# Reading a minibinder's interface with a histidine kinase

The starting design is a 93-residue minibinder modelled against a histidine kinase sequence from Haliea sp., possibly a single domain of the protein.

Target: MSDVSEQELRENFDHFDRNGDGKIELKEFAALLEGLDALEPGEDPQVGFQAIDSDGSGVVEFDEFVAWFQDR

Starting design: SLSFREFAELGLRIARSIVKKGLSVEDYEEISKNVVVFPIRDDNGNVKLIIIIERDRKGIRIKYEKAESMSEKEAERLAMKFKFKFQWRLLQQ

Predicted starting complex, target first:
């Protein structure tokens, strides 16, 4: 029995982190969600994005993303 | 927040959504009041992967167990996709 690691998540995040600075904006985050088939029809990803973007910076950092993903 | 049955039903819907041709999910199985599993089977009925949701006072934990015939990479990919979608749905509450 294995815990779900962050490795696959990192690979997906890095695909959309075009300049390699560990940050993606809402537009890139929405593309990530589409690639994971995580959005329902008509869903606005901004609500969830804002919940993960805890400091309100307008970008999601990988550390914020991992903290949310590994949060129980 | 969701009841245990609602967690299980959400998990079943998500487990079905992440499998592709050759794999299927028939139903969830309640192991205990705090543990539900989602067996993923091939076309012959053989279990290839089990997604596990455990609940305790701190929240939920998602784990998996794979058959030897399934590569670790494929198992990690499916388990990550399940966990991401499950947590994303909960975030939309």
């Amino acid at each position: 029995m294995s815990d779900v690691s962050e490795q696959e998540l990192r690979e997906n995040f890095d695909h959309f982190d075009r300049n390699g600075d560990g940050k993606i904006e809402l537009k890139e985050f929405a593309a990530l969600l589409e690639g994971l088939d995580a959005l329902e029809p008509g869903e606005d990803p901004q609500v969830g994005f804002q919940a993960i973007d805890s400091d309100g910076s307008g970008v999601v950092e990988f550390d914020e993303f991992v903290a949310w993903f590994q949060d129980r | 927040s969701l009841s245990f049955r609602e967690f299980a039903e959400l998990g079943l819907r998500i487990a079905r959504s992440i499998v592709k041709k050759g794999l299927s999910v028939e139903d969830y199985e309640e192991i205990s009041k705090n543990v539900v599993v989602f067996p993923i089977r091939d076309d012959n009925g053989n279990v290839k992967l089990i997604i596990i949701i455990e609940r305790d006072r701190k929240g939920i934990r998602i784990k998996y167990e794979k058959a030897e015939s399934m590569s670790e990479k494929e198992a990690e990919r499916l388990a990550m996709k399940f966990k991401f979608k499950f947590q994303w749905r909960l975030l939309q509450q």

The binder's second helix lays M80, F84, W88 and L91 against a hydrophobic surface that includes target L9, L33, L36, W68 and F69. Binder K85 and R89 meet nearby acidic residues, while the fourth strand runs alongside the target's N-terminus.

All structures and effects here come from prediction, not measurement. Each round mutates the reference, the best design so far.

## Round 1

Problem: How does K63E/K85R change predicted affinity?

Solution: It probably lowers it sharply. In the reference, binder K63 touches target M1 and S2, and K85 forms a salt bridge with target D37. The variant cannot be placed reliably. Glutamate may suit this acidic target poorly, but either mutation could be responsible.

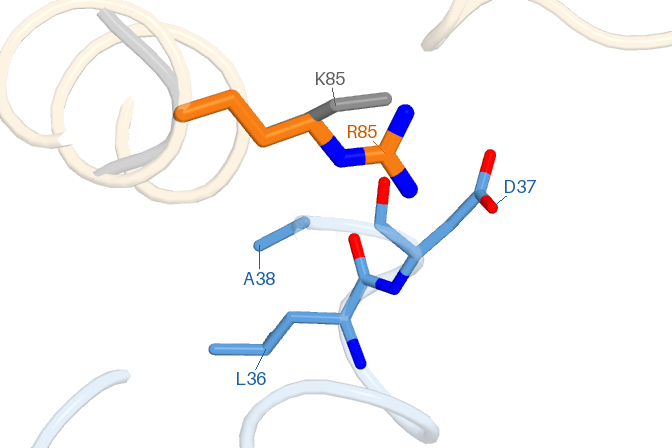
K85R, overlaid on the earlier pose, near target L36, D37 and A38, with the old side chain gray, the new orange and the target blue. The close-ups each come from a single predicted structure, whose polar contacts are dashed; a bond that most other predictions lack is treated as absent in the text.

## Round 2

Problem: Does R13K/K83L make a better or worse binder?

Solution: A much worse one, by prediction, with no dependable pose. Binder R13 pairs with target E40, and K83 hydrogen-bonds to target Q70 and the F69 backbone. Lysine keeps the charge at 13, but leucine's side chain cannot hydrogen-bond, a plausible cost.

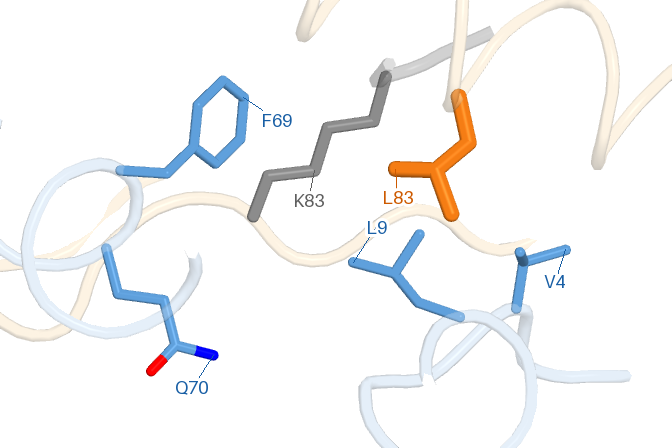
K83L beside target V4, L9, F69 and Q70.

## Round 3

Problem: Does I52V/F84L/K85L compromise binding?

Solution: Yes, severely in the model, leaving the pose uncertain. Binder I52 touches target M1, while F84 nestles among target L9, L33, L36, F65, W68 and F69. Leucine may underfill that pocket, and L85 cannot pair with target D37.

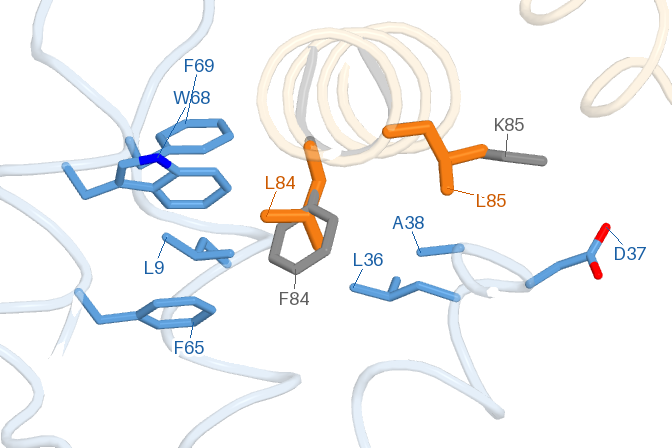
F84L/K85L, overlaid on the earlier pose, near target L36, D37 and W68.

## Round 4

Problem: After K63S/M80I/K83F, is binding more or less avid?

Solution: Far less, the prediction suggests, and no convincing complex emerges. Binder M80 rests against target E8, L9 and F69, where branched isoleucine may fit awkwardly. The variant also gives up two positive charges and K83's hydrogen-bonding group, so the cause is ambiguous.

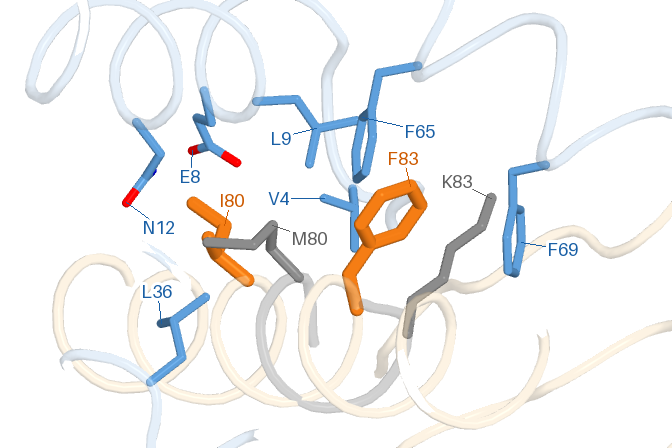
M80I/K83F near target V4, L9 and F69.

## Round 5

Problem: What does F84L/W88Y do to affinity?

Solution: Predicted affinity plunges, and the binder's position becomes uncertain. Binder W88 contacts target F29, L33, A38, L39, G48 and W68 and hydrogen-bonds to E43. Shrinking both it and F84 probably leaves too little hydrophobic bulk.

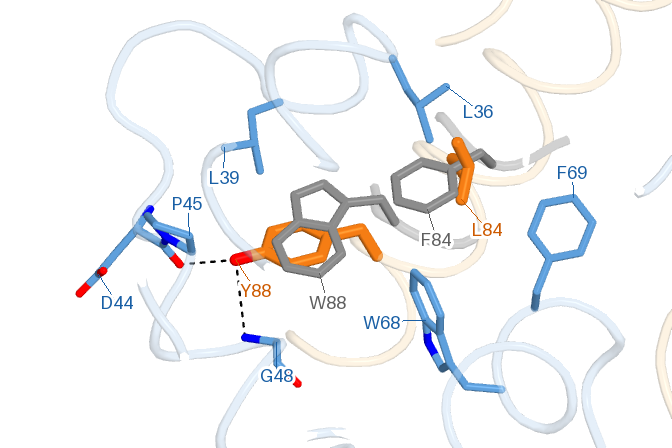
F84L/W88Y near target L36, L39, W68 and F69.

## Round 6

Problem: Is the binder better or worse with K85F/W88Y?

Solution: It is predicted to be far worse, without a trustworthy pose. Binder F84 is intact here, but phenylalanine at 85 cannot form the salt bridge to target D37, and tyrosine may incompletely fill tryptophan's site.

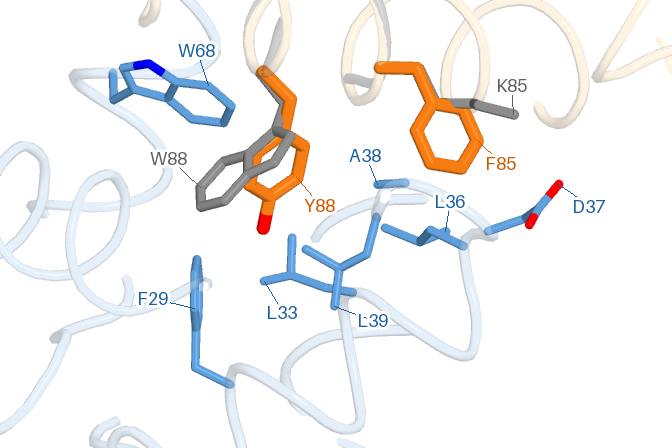
K85F/W88Y, overlaid on the earlier pose, near target L33, D37 and W68.

## Round 7

Problem: Does K63R/M80F weaken binding?

Solution: No, it is a predicted improvement and becomes the reference. Binder R63 still touches target M1 and S2 and now reaches D3. F80 keeps methionine's contacts and adds target L36. A broad ring plausibly covers this hydrophobic patch better, though arginine may share the credit.

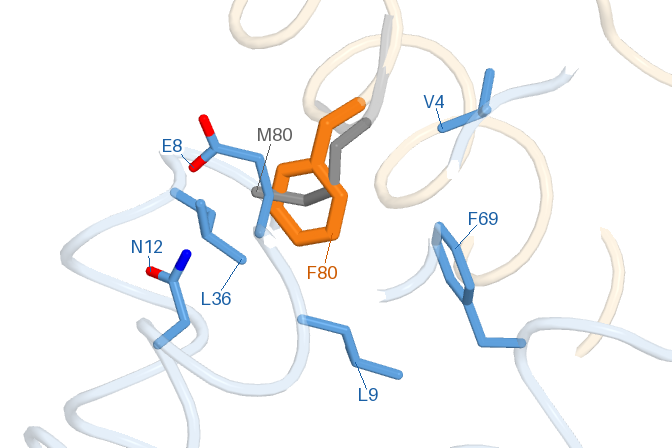
M80F among target E8, L9, L36 and F69.

## Round 8

Problem: With F80I/W88M, does the binder hold more or less tightly?

Solution: Much less tightly, by prediction, and no clear pose is found. Both mutations remove aromatic rings from the binder's contact face, and methionine lacks tryptophan's donor for target E43. Hydrophobicity alone seems insufficient.

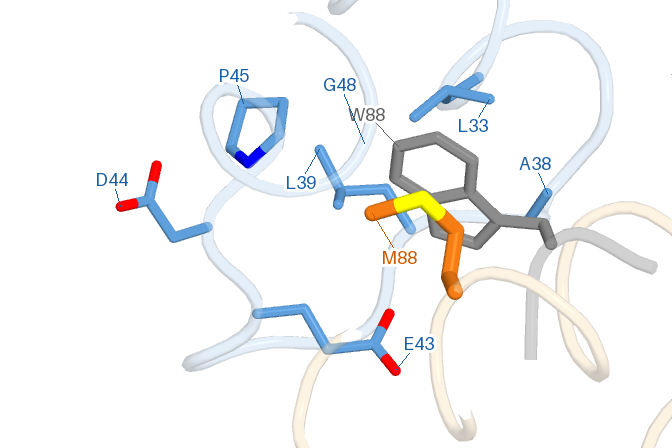
W88M near target L33, L39 and E43.

## Round 9

Problem: How does I62F/F84Y affect affinity?

Solution: Expected affinity drops steeply, and the complex is no longer modelled reliably. Binder I62 only grazes target D3 and V4, where a ring might crowd the strand. Alternatively, Y84 may bury a hydroxyl in the nonpolar pocket around target L33 and F65.

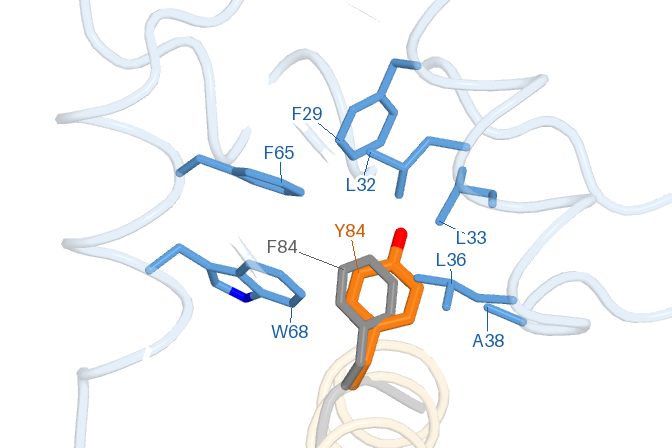
F84Y, overlaid on the earlier pose, among target L32, L33, F65 and W68.

## Round 10

Problem: Does K83L/Q92N give a better or worse binder?

Solution: A worse one, the model predicts. Binder L83 still touches target V4 and F69 but loses lysine's hydrogen bonds to Q70 and the F69 backbone. Position 92 only skims the target with either residue, so the lost bonds are the likelier explanation.

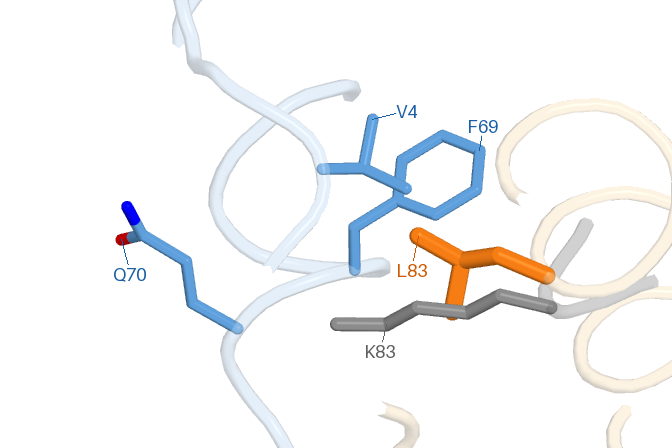
K83L beside target V4, F69 and Q70.

## Round 11

Problem: Does I52V/F80L compromise binding?

Solution: Yes, the predicted loss is large. Binder V52 still touches target M1. L80 keeps target F69 and picks up V4 but loses E8, L9 and L36, while binder F84 also loses target L9. Leucine appears too small to span the patch.

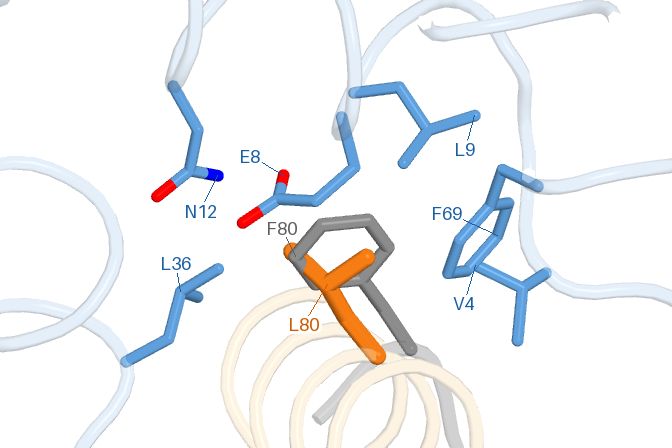
F80L near target V4, L9, L36 and F69.

## Round 12

Problem: After D43K/W88L, is binding more or less avid?

Solution: Far less avid in the model, with no credible placement. Binder D43, in a loop, has no lasting target contact. Suspicion therefore falls on L88, which lacks both tryptophan's broad surface and its donor for target E43.

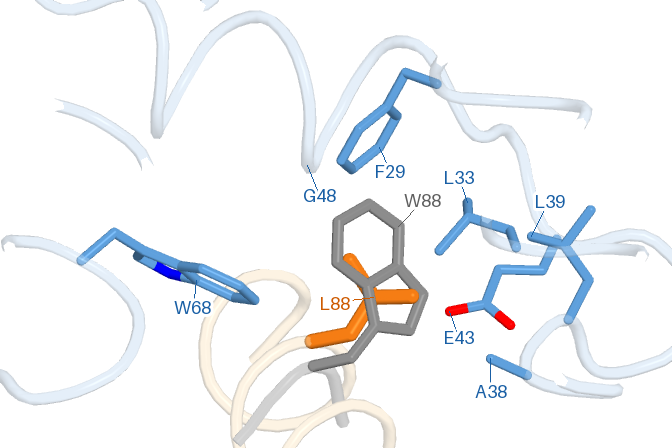
W88L near target F29, L33, E43 and W68.

## Round 13

Problem: How does I60L/R61K change affinity?

Solution: Predicted affinity is about unchanged, so the reference stays. Binder position 60 remains peripheral. K61 loses arginine's salt bridge to target D3 but also escapes the like-charged target R72, and these effects may cancel.

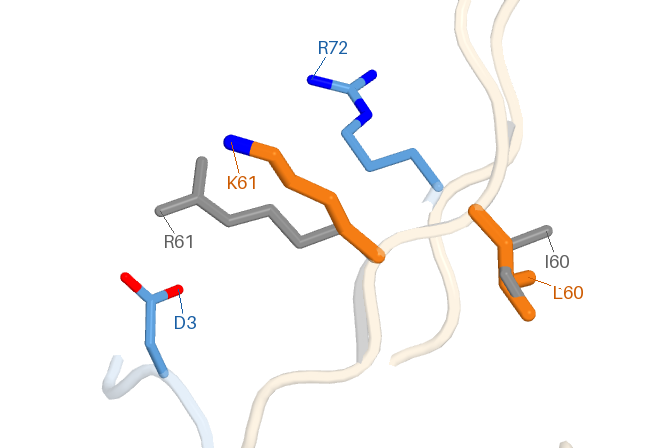
I60L/R61K near target D3 and R72.

## Round 14

Problem: Is the binder better or worse after R13Q/R77Y/Q87K?

Solution: It is predicted to be better and becomes the reference. Binder K87 keeps glutamine's hydrogen bond to the target W68 backbone, trades the one to F69 for packing, and gains a salt bridge with D71. Q13 gives up the bridge to target E40, Y77 merely brushes the target, and binder E76 gains hydrogen bonds to target S5. The new charge pair plausibly helps, though it is not tested alone.

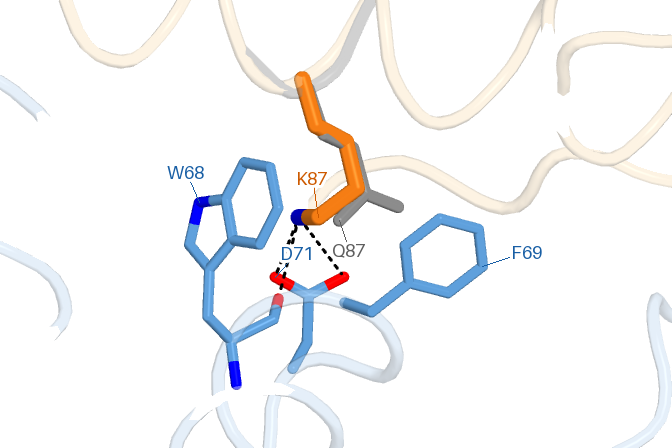
Q87K beside target W68, F69 and D71.

## Round 15

Problem: Does Y64F/F80I impair binding?

Solution: Yes, heavily, according to the prediction. Binder F64 preserves the backbone hydrogen bond with target S2. I80 retains target V4 and E8 but loses L9, N12, L36, F65 and F69, making the missing ring the likelier cause.

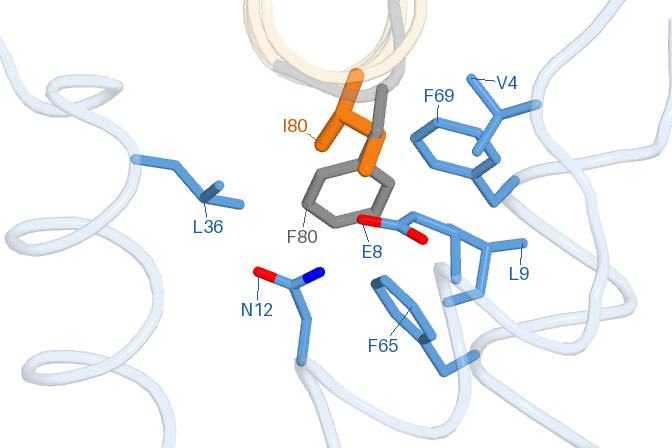
F80I near target V4, E8, L9 and F69.

## Round 16

Problem: With I52S/I62V, does the binder hold more or less tightly?

Solution: More tightly, by prediction, so both mutations carry forward. Binder S52 still touches target M1. Where I62 only grazed target D3, V62 lies against V4 and forms a backbone hydrogen bond with it. Binder I60 gains a backbone hydrogen bond to target D71, and R61 regains its salt bridge with D3. Smaller side chains may let the strand settle closer.

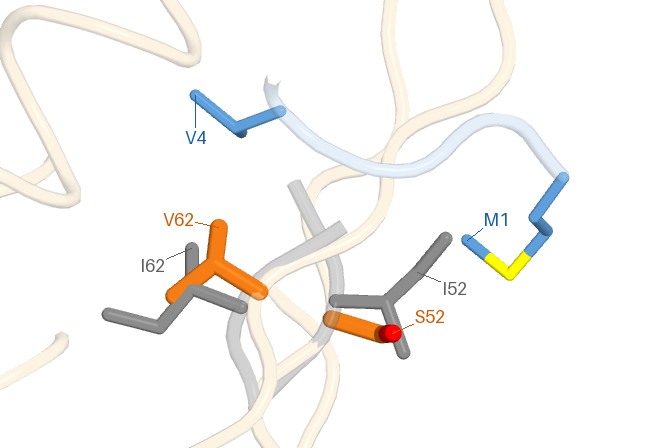
I52S/I62V beside target M1 and V4.

## Round 17

Problem: What does K87D/W88Y do to affinity?

Solution: Computed affinity falls sharply. Binder D87 loses the salt bridge to target D71, which it may now repel, and the hydrogen bond to the W68 backbone. Y88 loses target A38, L39, P45 and the hydrogen bond to E43. Both mutations could contribute.

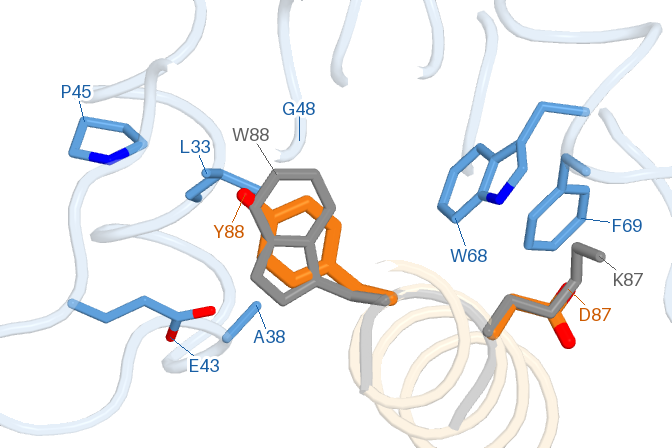
K87D/W88Y near target A38, E43, W68 and F69.

## What the predictions favor

The best design comes from round 16 and carries R13Q/I52S/I62V/K63R/R77Y/M80F/Q87K. It is predicted to bind far better than the start, with a confidently modelled interface.

Final design: SLSFREFAELGLQIARSIVKKGLSVEDYEEISKNVVVFPIRDDNGNVKLIISIERDRKGIRVRYEKAESMSEKEAEYLAFKFKFKFKWRLLQQ

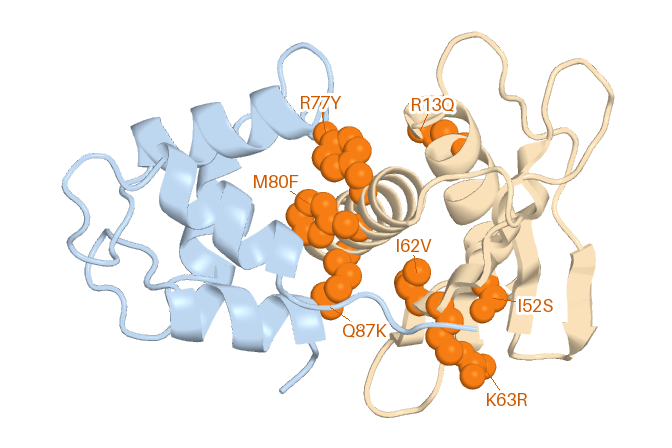
The final complex, with the target pale blue, the binder pale orange and side chains that differ from the start as orange spheres.

Every round combines mutations, so preferences at single positions are inferences. The predictions favor large aromatics on the binder's second helix: F80 over target L9, L36 and F69, F84 in the neighboring pocket, and W88 reaching from target F29 to E43. Binder L91 extends this hydrophobic face to target A51, I52 and W68.

Around that core, the models favor positive, hydrogen-bonding side chains: binder K83 for target Q70 and the F69 backbone, K85 for D37, K87 for D71, and the unvaried R89 for E40 and E43. Along the target's N-terminus, they favor backbone pairing through binder V62 and Y64, with R63 between them and a small residue at 52.

The changes to avoid, going by these predictions, are isoleucine or leucine at binder position 80, leucine or tyrosine at 84, anything smaller than tryptophan at 88, nonpolar replacements for K83 or K85, and negative charge at 63 or 87.